Mutating a nanobody against a pyridoxamine 5'-phosphate oxidase family protein

The surface this nanobody covers takes in a stretch near the target's N-terminus, one face of a helix, and neighbouring strands and loops. The target is a pyridoxamine 5'-phosphate oxidase family protein from Turicimonas. Nothing here is measured experimentally: all structures and binding effects are computational predictions.

Target sequence: MNLLRRSILVSSFAASVAPFAFASGTSTEREMRRKDRQLTEEECFYLIRHTPHAVLSTTDNSGTPYGVPVTPILLNGKLYFHCSKAGGRKVDNLRQNERVSLCFIGKDDINQKEFAVDFASVVVAGTAKEITDPQELRKIQLEICKIHAPEAGAKAAEAYFDKGGKGITVWEVTPTKISGKSRNKHLYFGKNKG

Starting nanobody (VHH, 121 residues): QVQLVESGGGLVQAGGSLRLSCTASGYISDVLIMAWYRQAPGKERELVAAISLLRNTKYADSVKGRFTISRDNTKNTVSLQMDSLKPEDTAVYYCNALILARDSDPPQNFWGQGTQVTVSS

Residues are numbered sequentially along each chain, not by an antibody scheme. All mutations are in the nanobody, and each mutant is compared with the parent, meaning the best design so far.

1. Q: I51Y changes a CDR2 isoleucine that only grazes the target's Phe22. Is it predicted to reduce binding? A: Yes, it reduces it. Tyr51 still only grazes Phe22, but the nanobody shifts, and its Ile33 and Pro107 lose their packing on target Glu42 and Tyr46, respectively. Position 51 usually faces into the nanobody fold, so a bulky ring may disturb the support for CDR2. The parent stays.

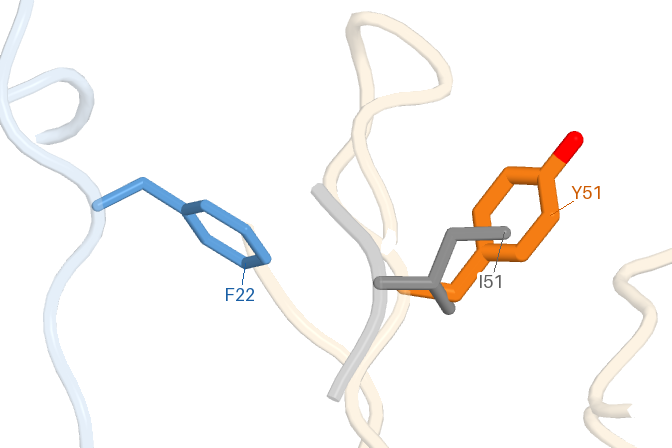
I51Y beside target Phe22, with the old side chain gray, the new one orange and target residues blue. In every panel, a dashed line is a polar contact in that particular model; a bond that most other predictions lack is treated as absent in the text.

2. Q: L53K/P107I replaces CDR2 Leu53, which packs on target Phe45 and Gly77, and CDR3 Pro107, which rests on target Tyr46. Does the pair strengthen or weaken the modelled complex? A: It weakens it greatly, leaving no reliable binding pose. A charge on a nonpolar patch could be responsible, as could the loss of proline's hold on the loop's shape. Neither mutation is kept.

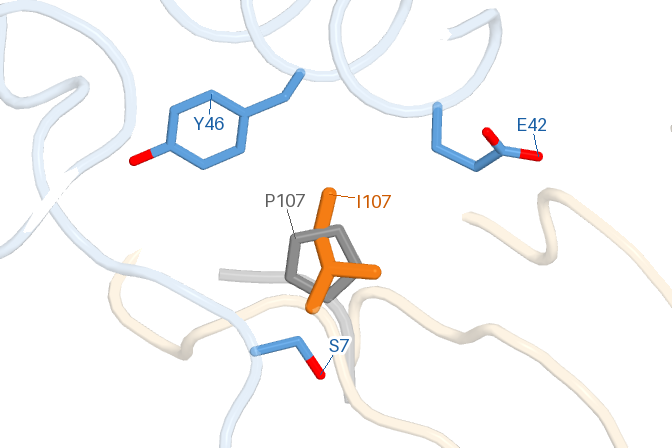
P107I, overlaid on the parent's pose, with target Ser7, Glu42 and Tyr46.

3. Q: N96L/L98Y changes two CDR3 residues: Asn96 brushes target Pro19, and Leu98 packs on target Glu42. Is the association expected to become less stable? A: No, it becomes more stable. Leu96 packs on Pro19. Tyr98 keeps Glu42, adds target Val17, Ala18 and Pro19, and hydrogen-bonds to the Ala18 backbone. The backbones of nanobody residues 53 and 54 also gain hydrogen bonds to target Glu41. The pair probably helps by covering the nonpolar N-terminal stretch, though the credit cannot be divided. This mutant becomes the parent.

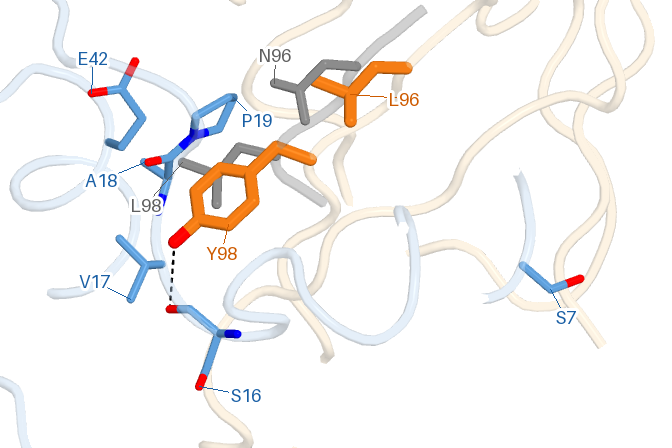
N96L/L98Y with target Ser16, Val17, Ala18, Pro19 and Glu42.

4. Q: D103N alters a CDR3 aspartate at the fringe of target Arg49. Is it likely to reinforce the interaction? A: No, binding is likely left as is. Asn103 is just as peripheral, which suggests that the negative charge contributes little here. The parent keeps Asp103.

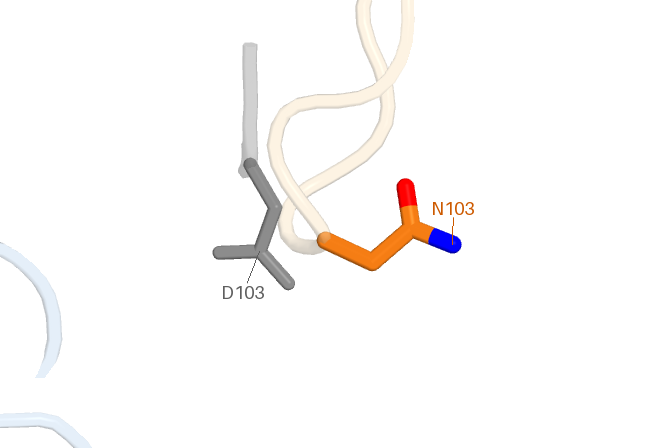
D103N, with no target residue close enough to be drawn.

5. Q: S52N/L54I changes two CDR2 residues. Ser52 packs on target Phe22 and hydrogen-bonds to Glu41, while Leu54 sits against target Glu41, Phe45, Pro175 and Ile178. How would you describe the predicted impact on binding? A: Strongly negative, most likely. The model finds no convincing placement for the nanobody. Asparagine may be too large for the serine's site, or isoleucine's branch near the backbone may crowd the turn. The parent is unchanged.

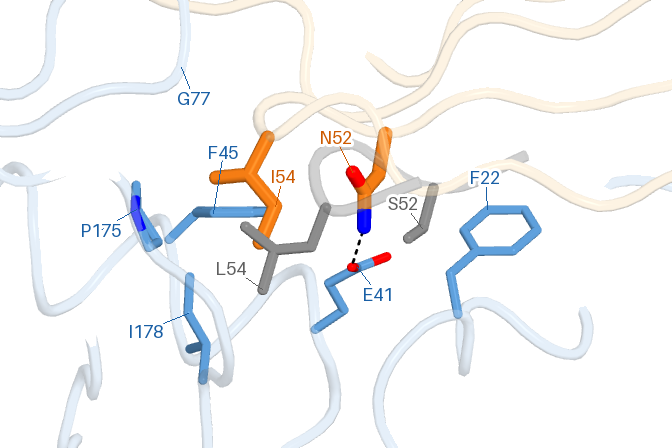
S52N/L54I with target Phe22, Glu41, Phe45, Pro175 and Ile178.

6. Q: L53F/L100G replaces Leu53, which packs on target Phe45 and Gly77, and CDR3 Leu100, which lies against target Arg49. Does it reduce predicted binding? A: Yes, it does. Phe53 keeps the packing but loses the backbone hydrogen bond to target Glu41, and Gly100 makes no lasting contact. Nanobody Tyr98 gains a hydrogen bond to target Glu42, while Ile33 loses its hold on target Phe20 and Glu42. Removing the side chain at 100 is a plausible cause, but the ring at 53 may share the blame. Both leucines stay.

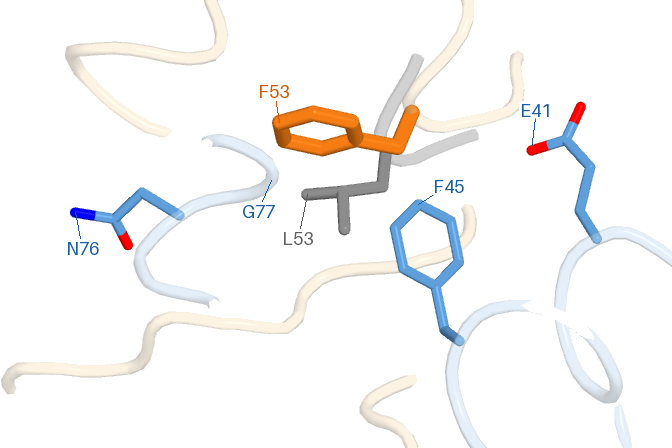
L53F with target Glu41, Phe45, Asn76 and Gly77.

7. Q: L54S replaces the leucine nestled among target Glu41, Phe45, Pro175 and Ile178. Is it predicted to strengthen or weaken the complex? A: Weaken it. Ser54 retains the backbone hydrogen bond to Glu41 and adds one from its side chain, but the packing is gone. In this largely hydrophobic pocket, a hydrogen bond apparently cannot replace buried nonpolar surface. The parent keeps Leu54.

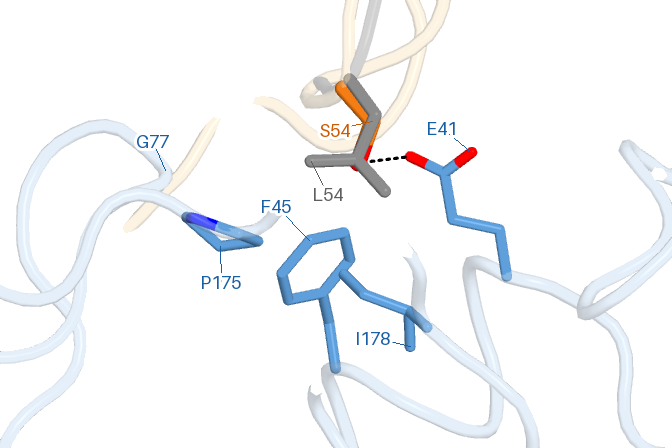
L54S with target Glu41, Phe45, Pro175 and Ile178.

8. Q: S29Y/L54M changes CDR1 Ser29, which just reaches target Arg49, and Leu54 in its pocket by target Phe45. Does it make the modelled association less stable? A: No, stability rises. Tyr29 packs on target Arg49 and Ile147. Met54 keeps the leucine's contacts and extends to target Lys177, as suits a long, flexible, nonpolar chain. The added packing seems to outweigh the loss of backbone hydrogen bonds from nanobody Ala101 and Arg102 to Arg49, although either mutation could supply the gain. Both pass into the new parent.

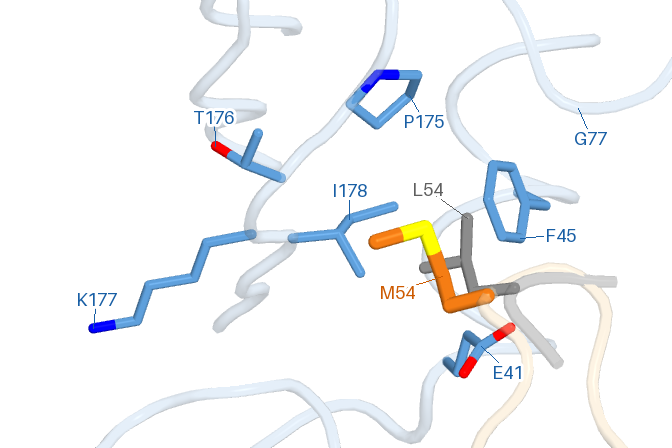
L54M with target Glu41, Phe45, Pro175, Thr176, Lys177 and Ile178.

9. Q: Y29F/M54Y replaces Tyr29, on target Arg49 and Ile147, and Met54, in the pocket by target Phe45 and Ile178. Is the interaction likely to be reinforced? A: No, it is likely to be badly undermined, and no dependable pose emerges. Position 29 loses only a hydroxyl, so a rigid ring overfilling the pocket at 54 is the more natural suspect, though it is not tested alone. The parent stands.

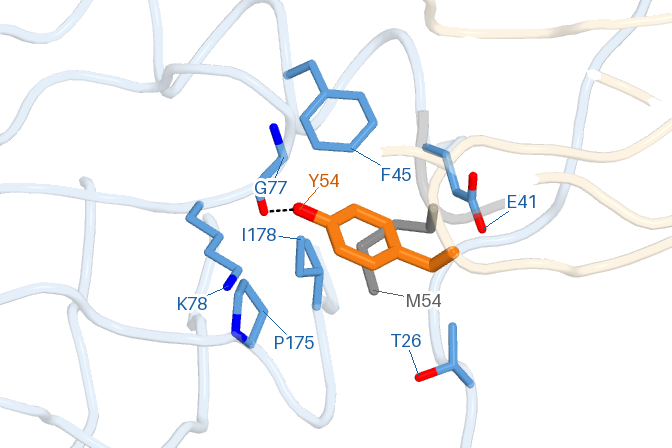
M54Y with target Glu41, Phe45, Gly77, Pro175 and Ile178.

10. Q: R102Q replaces a CDR3 arginine that forms a salt bridge with target Glu143 in this parent. What is the expected impact on binding? A: Positive, most likely. Gln102 has no persistent target contact, but its surroundings change. Nanobody Tyr29 trades its packing on target Arg49 for a backbone hydrogen bond, Asp30 forms a salt bridge with Arg49, and Leu100 gains packing on target Tyr46. Removing a positive charge near Arg49 may let these loops settle better. R102Q is carried forward.

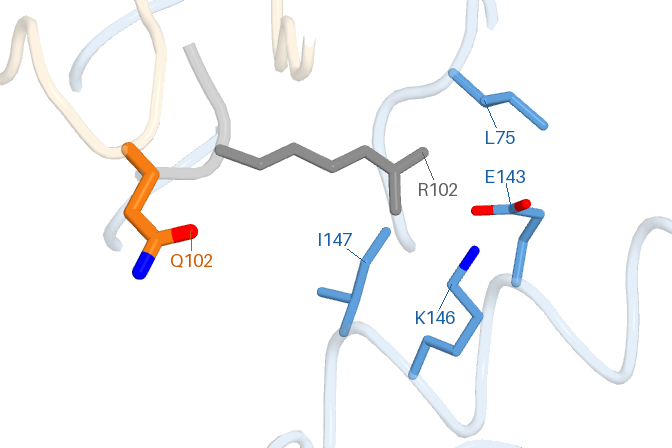
R102Q with target Leu75, Glu143, Lys146 and Ile147.

11. Q: D105V replaces a CDR3 aspartate that hydrogen-bonds to target Tyr46 and His50. Is it predicted to reduce binding? A: Yes, sharply. Val105 holds no contact with the target, and nanobody Tyr29 reverts from hydrogen bonding to packing on target Arg49. Valine's side chain cannot accept hydrogen bonds, so the loop probably loses an anchor on the helix. Asp105 stays.

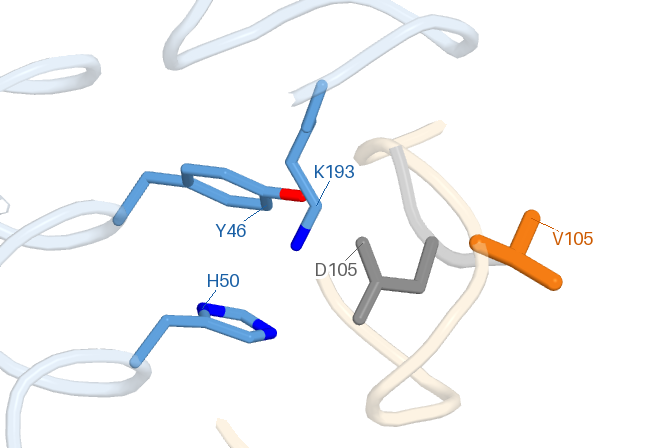
D105V with target Tyr46, His50 and Lys193.

12. Q: I51E/L100A changes Ile51, on the edge of target Phe22, and Leu100, now packed on target Tyr46, Arg49 and His50. Does it strengthen or weaken the predicted complex? A: It weakens it severely. Glu51 has no stable contact, and Ala100 hardly reaches Arg49. The pose moves, and the losses include nanobody Ala50's packing on Phe22 and Leu53's backbone bond to target Glu41. A charge facing the nanobody's core and a gap against the helix could both contribute. Neither mutation is kept.

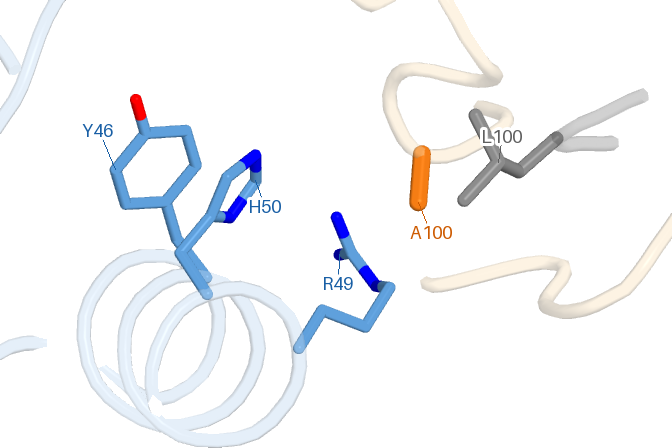
L100A with target Tyr46, Arg49 and His50.

13. Q: I51P/L53M changes Ile51, which skims target Phe22, and Leu53, which packs on target Phe45 and Gly77 and bonds to Glu41 through its backbone. Is the association expected to become less stable? A: Yes, far less stable, with no trustworthy pose. Proline lacks a backbone NH and may break the strand leading into CDR2, though an effect of Met53 cannot be excluded. The parent remains.

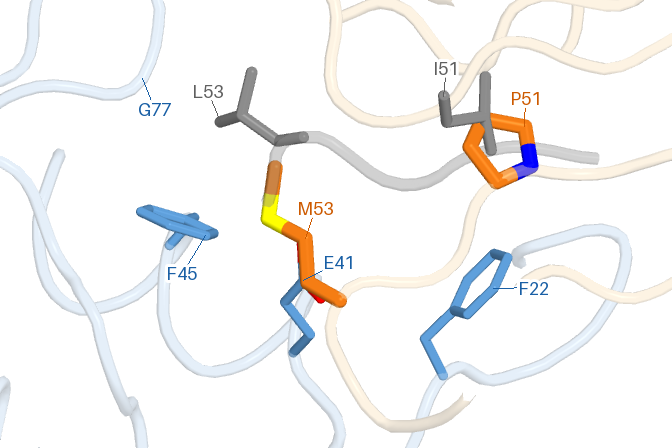
I51P/L53M, overlaid on the parent's pose, with target Phe22, Glu41, Phe45 and Gly77.

14. Q: P107Y replaces the proline resting on target Tyr46. Is this likely to reinforce the interaction? A: No, it likely undermines it heavily. Tyr107 packs on target Glu42 instead, and the nanobody shifts. Its Tyr29 finds target Asn76 and Ile147, but both Tyr29 and Asp30 lose their bonds to target Arg49. The compact proline ring probably shapes CDR3 to fit the helix in a way that larger residues cannot. Pro107 stays.

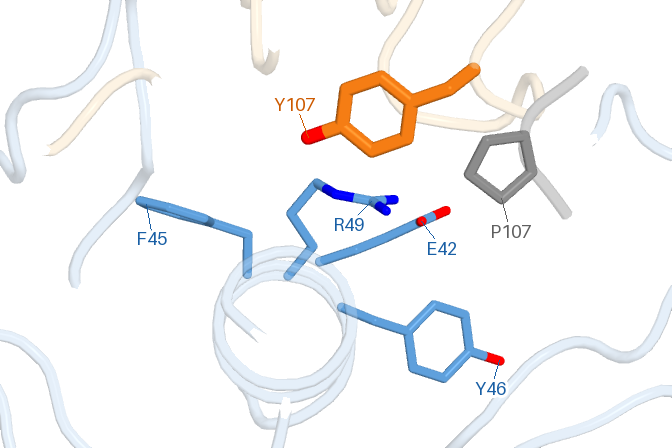
P107Y with target Glu42, Phe45, Tyr46 and Arg49.

15. Q: Y98L/P107M replaces Pro107, on target Tyr46, and Tyr98, which covers target Val17, Ala18, Pro19 and Glu42 and here hydrogen-bonds to the Ser16 backbone. How would you describe the predicted impact? A: Negative, most likely. Leu98 retains only Glu42, while Met107 packs on Glu42 and Tyr46. The pose shifts, and nanobody Tyr29 and Asp30 again lose their bonds to target Arg49. A looser grip on the N-terminal stretch and a less constrained CDR3 may both matter. The parent is retained.

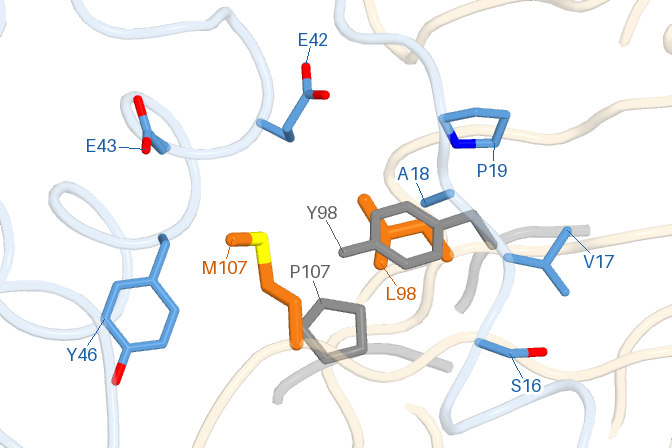
Y98L/P107M with target Ser16, Val17, Ala18, Pro19, Glu42 and Tyr46.

16. Q: L53G/D105P replaces Leu53, on target Phe45 and Gly77, and Asp105, hydrogen-bonded to target Tyr46 and His50. Does it reduce computed binding? A: Yes, drastically, and the nanobody cannot be placed with confidence. Losing the aspartate is already costly with valine at 105, and glycine at 53 presumably gives up nonpolar packing as well. Neither mutation is kept.

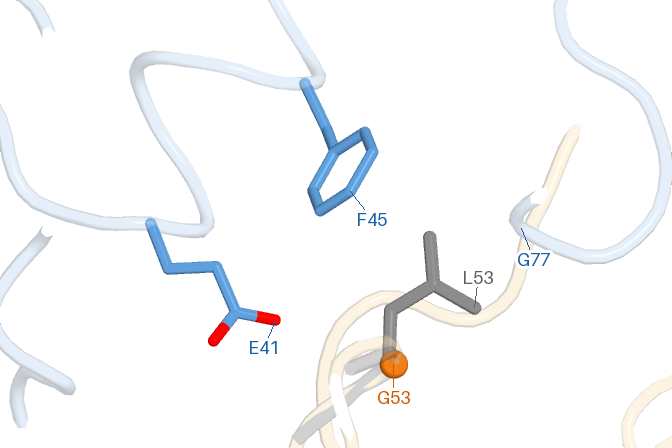
L53G, overlaid on the parent's pose, with target Glu41, Phe45 and Gly77.

The best design overall is mutant 10, which carries S29Y/L54M/N96L/L98Y/R102Q. It is predicted to bind far better than the starting nanobody, and its interface is modelled with confidence.

Final nanobody: QVQLVESGGGLVQAGGSLRLSCTASGYIYDVLIMAWYRQAPGKERELVAAISLMRNTKYADSVKGRFTISRDNTKNTVSLQMDSLKPEDTAVYYCLAYILAQDSDPPQNFWGQGTQVTVSS

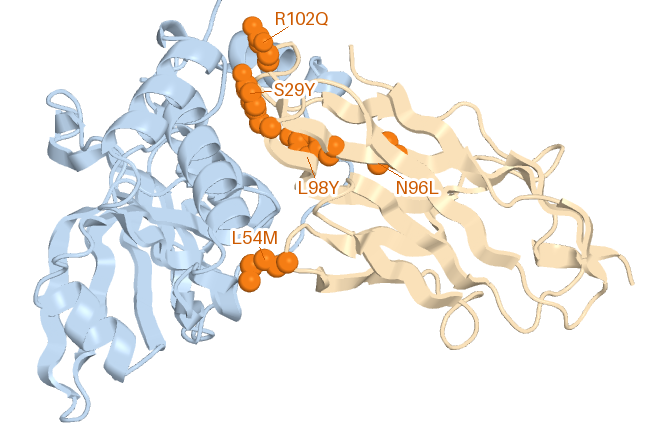
The final complex, with the target pale blue, the nanobody pale orange and side chains that differ from the start as orange spheres.

What does this target want from a binder? Along its N-terminal stretch, the predictions favor nonpolar cover: nanobody Leu96 and Tyr98 over target Pro19 and its neighbours, with the tyrosine also bonding to the backbone, and nanobody Ile33, Leu47 and Ala50 around target Phe20 and Phe22. Near target Phe45 they favor leucine at 53 and a flexible hydrophobic chain such as methionine at 54, with nanobody Ser52, Asn56 and the CDR2 backbone hydrogen-bonding to target Glu41.

At target Tyr46, Arg49 and His50, the predictions favor leucine at 100 for packing, aspartate at 105 for hydrogen bonds and proline at 107 for shape. Nanobody Tyr29 and Asp30 engage Arg49, and neutral glutamine is preferred to arginine at 102, even at the price of a salt bridge.

The models argue against a small polar residue at 54, a nonpolar one at 105, and replacing Pro107 or Ile51, little as the latter touches the target. Replacing Leu53, shrinking Leu100, enlarging Ser52, or putting isoleucine or tyrosine at 54 also fares poorly, but those warnings rest only on double mutants.